Q: The target is dihydrodipicolinate reductase from Rhodobacterales: MRQFVLFFMLCWPLAVQADEAAWTPLSGAQISAALTGRVVQYGSAWQDFRASGKTLYNAGRDSWGYWRVEGDQYCSQWPPSDLWACYDMTGNGDRLRFIGAAGDISEAVYRPAAD

The starting binder is: MSIPEKIHALIDLGAEFQRKIDSGKLSDEQKREIIAIIEDNLENTIPKLLKEIAENSEIPVMDKQLVEAPFDHLQKLKEELEELLAQ

A model of the two together, with the target as the first chain:
Amino acid sequence: MRQFVLFFMLCWPLAVQADEAAWTPLSGAQISAALTGRVVQYGSAWQDFRASGKTLYNAGRDSWGYWRVEGDQYCSQWPPSDLWACYDMTGNGDRLRFIGAAGDISEAVYRPAAD
Amino acid sequence: MSIPEKIHALIDLGAEFQRKIDSGKLSDEQKREIIAIIEDNLENTIPKLLKEIAENSEIPVMDKQLVEAPFDHLQKLKEELEELLAQ
């Protein structure tokens, strides 16, 4: 009788989907390491993160801005605005996700090395 | 016109109005005219562009932030013009 209760509890279905379990939050140190000196692709758009704190975003036209890590978030500012917006980030191998305030997600991959 | 071209057109409009305000040579009628143009962009052009971005899942979230830059700039210019008219 007691073995049926333990067996039933051990057969409880998994609550977590495998794809979502593969994505982990990035700390500020991990964000800095993941972005500094790198170029990522968002499909046809791409972004260059310079160690100086400058960043170039291209979605058909160039937009220059500034980026920094603040706590455990990636933040950017795009002149002429002086406001900073911050994003949580998650990683899964060489894939990155930027999570907007509305919960909207942009997925990026590193641009291949040019050698 | 592509989304990045629309964003840059708004940035250019803000820069043009900033130059005019900084000249110190705008009449009160010219200030009111610029406010009306800004209000049309804040109330119609920018919300329509944000909706276009939100409806296309292939557009990166960074484009949404790029629209917010000219929105913030134009709003500040409107406030500056309103202060000048109140003197």

A: Every structure, gain and loss discussed here is computed rather than measured.

Q: The first round makes I7V in binder helix 1, where isoleucine has no lasting target contact. Is the variant worse at binding than the start?

A: No, it is predicted to be better and becomes the working design. Valine makes no lasting contact either, and binder Q65 stops packing against target Y87, so the contacts don't explain the gain.

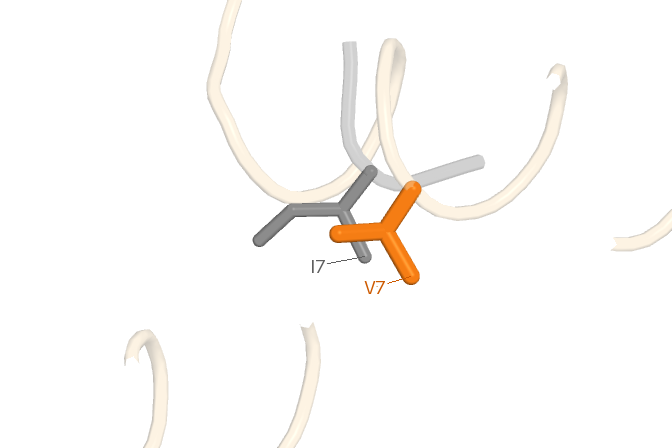
I7V, with the old side chain gray and the new orange; target residues, blue in close-ups, are too distant to appear. The close-ups each come from a single predicted structure, whose polar contacts are dashed; the text goes by what most predictions agree on, which may be fewer bonds.

Q: Binder E5 in helix 1 rests against target R61, while D63 in helix 3 packs and hydrogen-bonds with target Y57. Would E5D with D63Y disrupt binding?

A: Yes, predicted binding falls sharply, and both are dropped. D5 forms a salt bridge with target R61, while Y63 keeps only the packing. The missing hydrogen bond may matter, but neither mutation is tested alone.

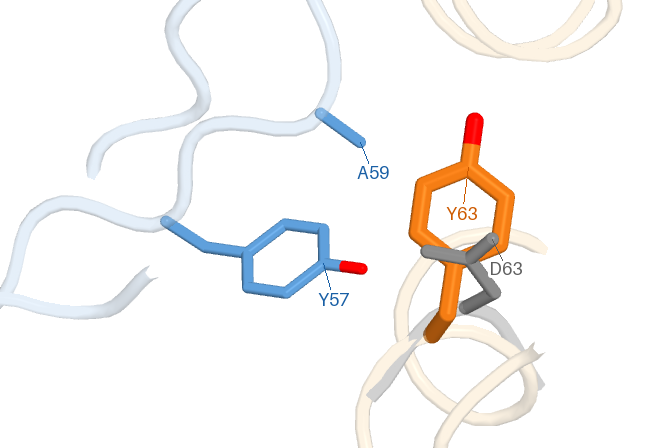
D63Y beside target Y57 and A59.

Q: In helix 3, binder V61 packs against target Y87, D104 and S106, with a backbone hydrogen bond to S106; binder E80 has no stable contact. Would V61T with E80R be preferred over the working design?

A: Yes, it is predicted to bind better, and both carry forward. T61 only grazes target D104, I105 and S106, and R80 stays unengaged. Binder M62 gains target Y87 and a backbone bond to S106, while binder P60 moves from target Y42 and Y57 to A45. This rearrangement may help, though neither mutation can take sole credit.

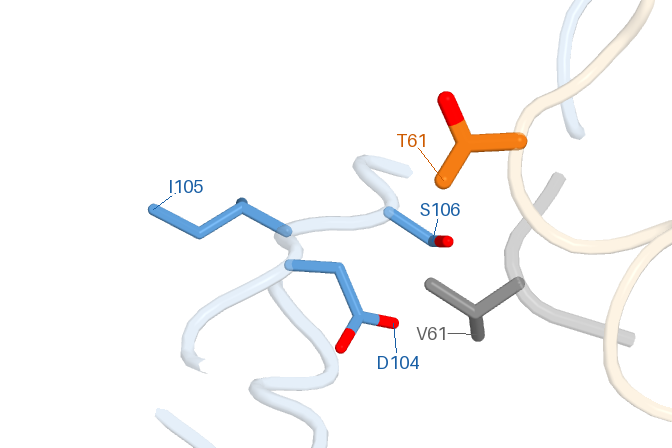
V61T near target D104, I105 and S106, with the old binder overlaid on the new pose.

Q: Binder M62 in helix 3 nestles among target Y42, Y57, Y87, F98 and S106, while binder V7 has no lasting partner. Can V7I with M62E out-bind the working design?

A: No, it is predicted to fall far short and is discarded. The pose is too uncertain to read contacts from. Burying a charge among aromatic rings is plausibly costly, though undoing I7V may contribute.

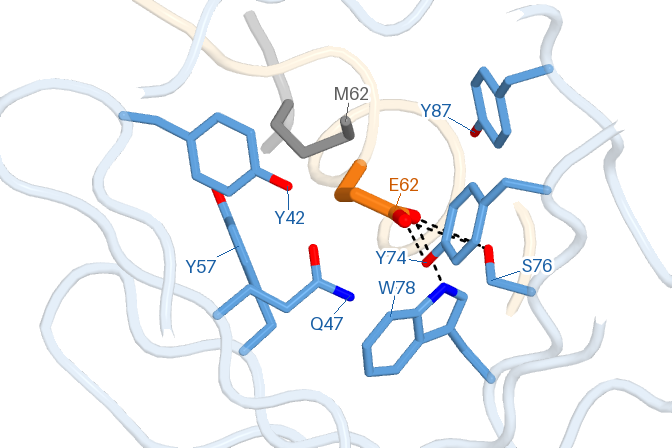
M62E amid target Y42, Y57, W78 and Y87.

Q: Binder Q65 in helix 3 packs and hydrogen-bonds with target W78; binder Q30 in helix 2 is unengaged. Is Q30E with Q65H likely to make the binder stickier?

A: No, it is expected to be much less sticky, so neither stays. H65 trades target W78 for packing and a hydrogen bond with Y87. Losing the tryptophan may be the cost, but Q30E cannot be excluded.

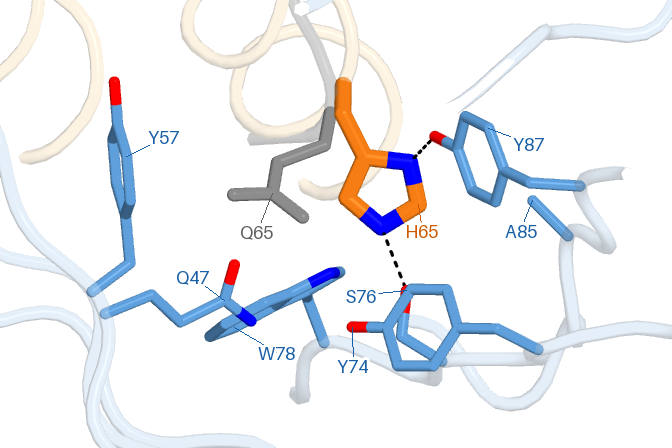
Q65H near target S76, W78 and Y87.

Q: Binder H8 in helix 1 lies against target R61 and hydrogen-bonds to target S63 and the D62 backbone. Is H8Y worse at binding than the working design?

A: Yes, far worse in the prediction, so histidine stays. Tyrosine packs along target A59, G60 and R61, bonding to the A59 and R61 backbones. The pose shifts, and binder I11, P60 and M62 each lose a contact, suggesting the larger ring pushes the binder out of position.

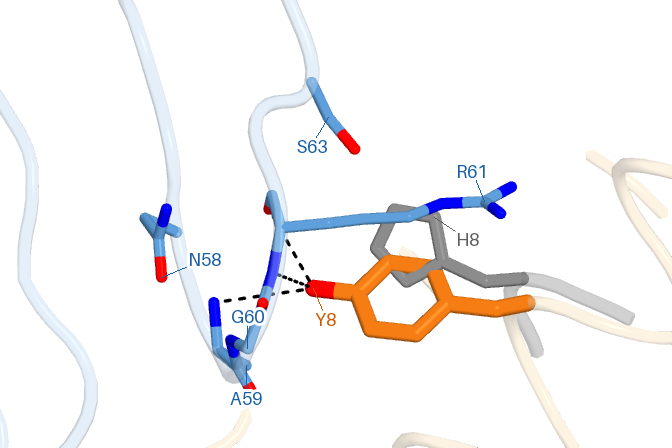
H8Y beside target A59, G60, R61 and S63, with the old binder overlaid on the new pose.

Q: Binder K64 in helix 3 packs against target D104 and forms a salt bridge with it. Would K64M disrupt binding?

A: Yes, modelled binding is badly disrupted, and lysine is retained. Methionine only brushes D104, and being neutral it cannot pair with that charge, which probably explains the loss.

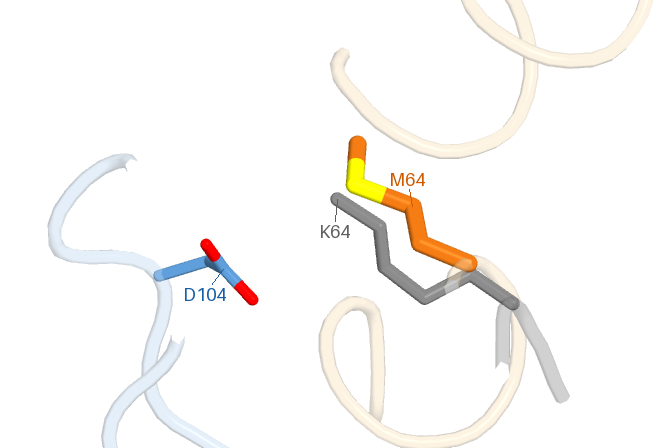
K64M beside target D104.

Q: Binder I11 in helix 1 rests on target P80. Would I11W be preferred for engaging the target?

A: No, the working design is predicted to bind far better and stands. Tryptophan packs against target W78 instead, while binder H8 and M62 each lose a hydrogen bond. It may be too bulky here.

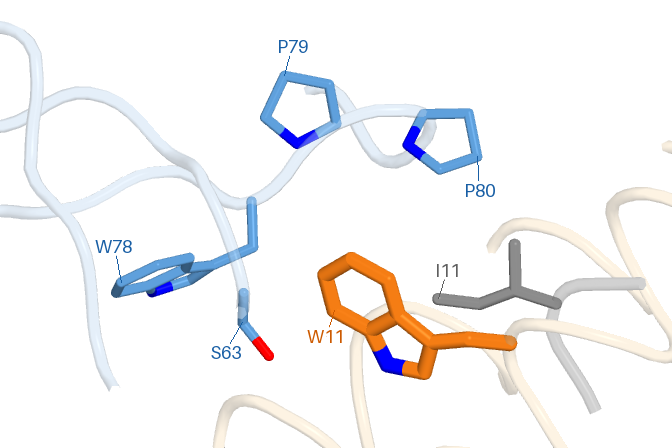
I11W near target W78, P79 and P80.

Q: Can I11L, a subtler mutation at that contact with target P80, out-bind the working design?

A: No, it is predicted to fall short, so isoleucine stays. Leucine still reaches P80, so the contacts don't explain the decline. Both replacements suggest that isoleucine's particular shape fits better.

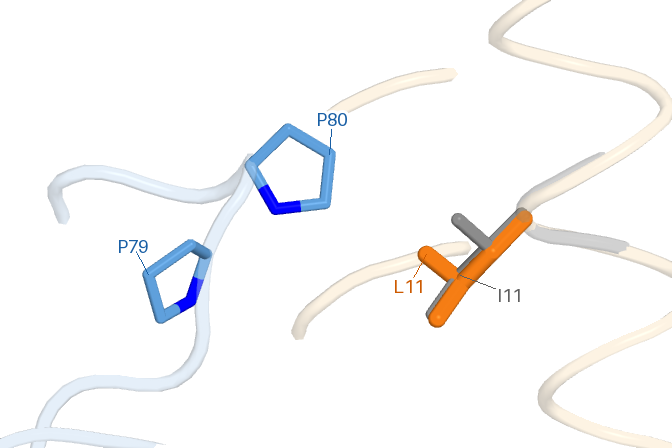
I11L beside target P79 and P80.

Q: Binder T61 skims target D104, I105 and S106, and binder Q65 packs and bonds with target W78. Is T61V with Q65N likely to make the binder stickier?

A: No, it is predicted to be far less sticky, and both are dropped. V61 packs more closely and regains its backbone bond to target S106, which binder M62 loses. N65 still packs and bonds with target W78, adding a bond to S76. These contacts offer no clear explanation or single culprit.

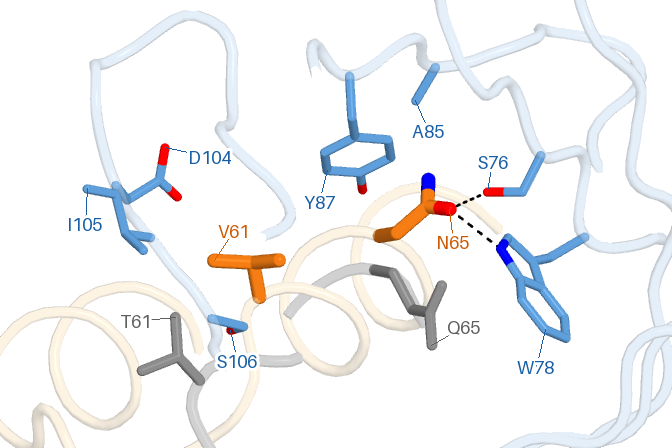
Q65N and T61V with target S76, W78, Y87, D104 and S106.

Q: Binder P60, in the loop before helix 3, touches target A45. Does P60T bind worse than the working design?

A: Yes, computed binding is much worse, so proline remains. Threonine meets target Y42 and hydrogen-bonds to Y57, but binder M62 loses target Y87 and S106. Proline's rigidity may help position the start of the helix.

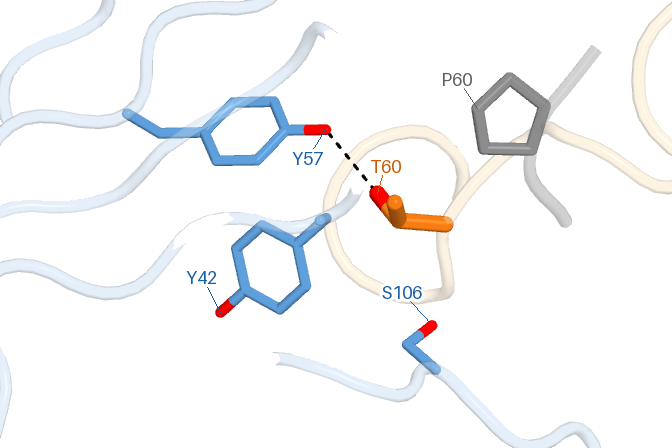
P60T near target Y42, Y57 and S106, with the old binder overlaid on the new pose.

Q: Binder H8 still contacts target R61, D62 and S63. Would H8N disrupt binding?

A: Yes, severely in the prediction, and it is rejected. Asparagine only grazes R61 and makes neither hydrogen bond, while binder L66 loses target S63. With tyrosine also faring poorly, histidine's size and shape seem to suit this site.

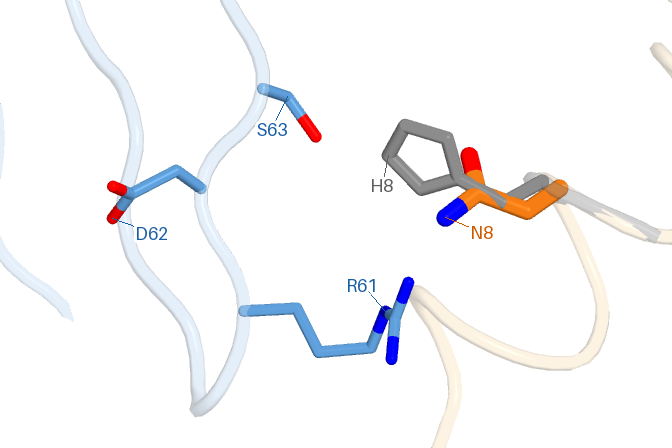
H8N beside target R61, D62 and S63.

Q: Binder P70 in helix 3 has no persistent target contact. Would P70S be preferred over the working design?

A: Yes, it is predicted to bind better and carries forward. Serine has no lasting contact either. Binder D12 gains a salt bridge to target R61, and binder P60 regains target Y42 and Y57, although binder H8 loses its hydrogen bonds and I11 leaves target P80. Removing a proline may relax the helix and let the interface resettle.

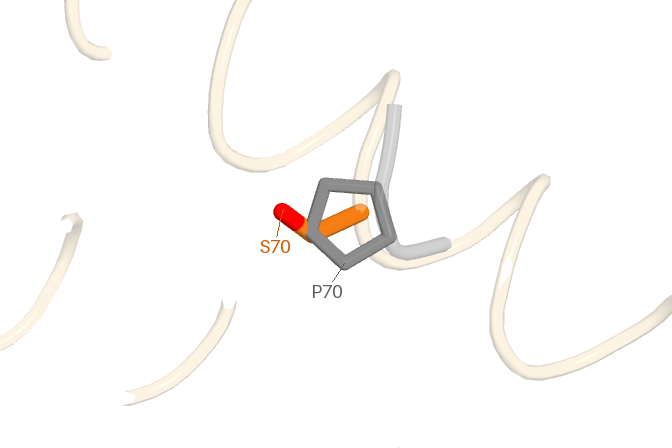
P70S, with no target residue near enough to draw.

Q: Binder D72 in helix 3 hydrogen-bonds to target S81 and packs against S81 and L83, near the target's similarly charged D82. Can D72N out-bind the working design?

A: No, its predicted binding falls short, so aspartate stays. Asparagine keeps the bond and packing while removing the apparent repulsion, leaving the decline unexplained.

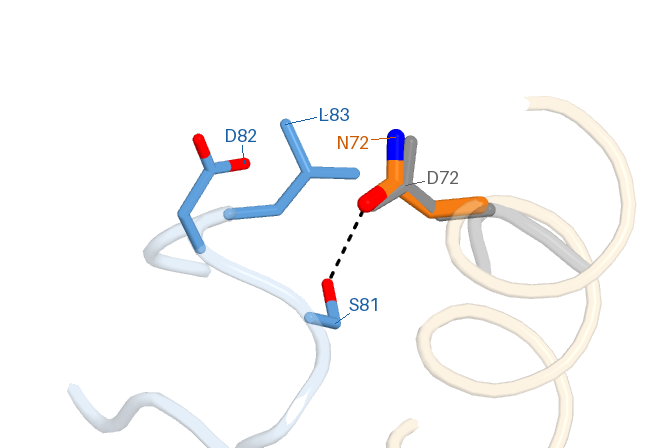
D72N beside target S81, D82 and L83.

Q: Binder D12 in helix 1 pairs with target R61, and binder D63 packs and bonds with target Y57. Is D12E with D63L likely to make the binder stickier?

A: No, it is expected to be much less sticky, and neither is kept. E12 preserves the salt bridge, while L63 holds Y57 only through a backbone bond. As in the D63Y round, losing aspartate looks costly, though neither round isolates it.

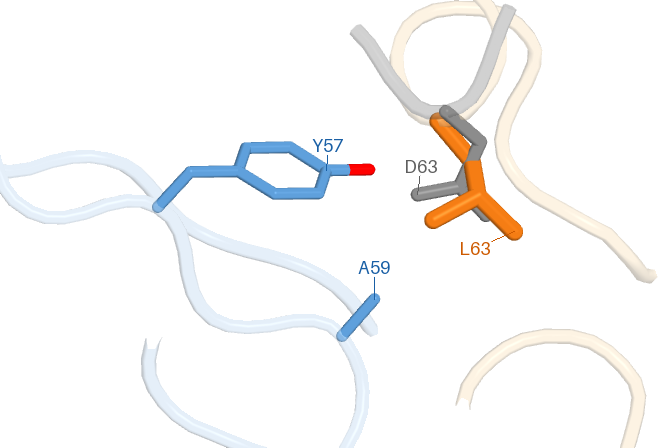
D63L beside target Y57 and A59.

Q: In helix 3, binder D72 contacts target S81 and L83, and binder K76 forms a salt bridge with target D82. Is D72E with K76Y worse at binding?

A: Yes, it is predicted to be far worse and is set aside. E72 keeps its contacts and adds a bond to the D82 backbone, but Y76 finds no stable partner. Losing lysine may leave the neighbouring negative charges uncompensated, though either mutation could contribute.

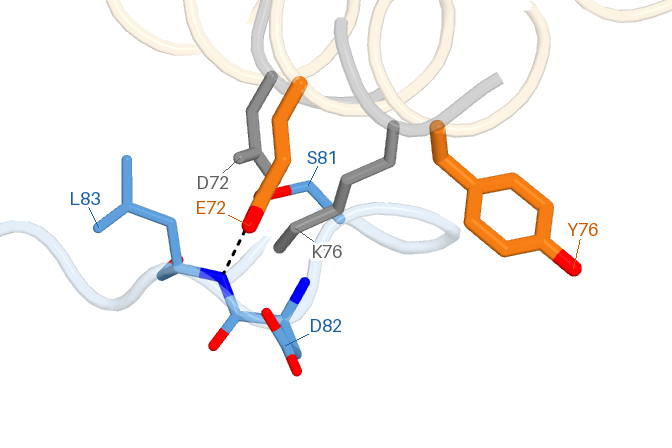
D72E and K76Y near target S81, D82 and L83.

Q: Which design is best overall?

A: The one carrying I7V, V61T, P70S and E80R, predicted to bind far better than the start, with a confidently modelled interface: MSIPEKVHALIDLGAEFQRKIDSGKLSDEQKREIIAIIEDNLENTIPKLLKEIAENSEIPTMDKQLVEASFDHLQKLKERLEELLAQ

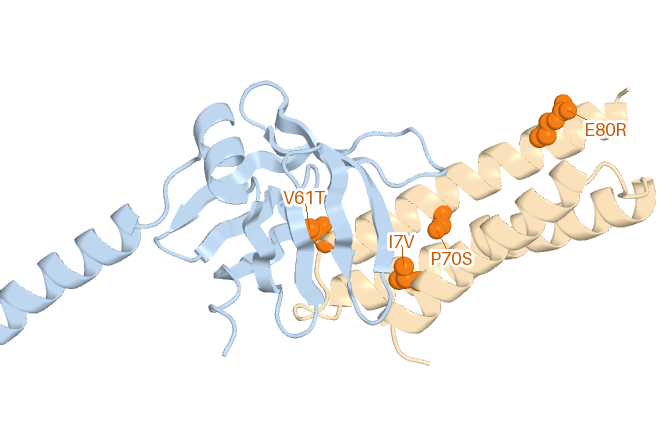
The final complex, with the target pale blue, the binder pale orange and the mutated side chains as orange spheres.

Q: What does this target want from a binder?

A: The predictions favor an interface centred on binder helix 3 and the preceding loop. A rigid P60 and hydrophobic M62 and L66 cover target Y42, Y57 and W78. Polar binder residues add hydrogen bonds: D63 to target Y57, Q65 to target S76, W78 and Y87, T61 to target D104 and S106, and D72 to target S81. Binder K64 and K76 supply positive charges for target D104 and D82. From helix 1, histidine at 8 and an acid at 12 meet target R61.

Away from the contacts, the predictions favor valine at binder position 7 and serine over proline at 70. They disfavor replacing H8, I11 or P60, or neutralizing K64 or D72. With less certainty, because the mutations come in pairs, they also argue against a charge at 62 and against replacing D63, Q65 or K76.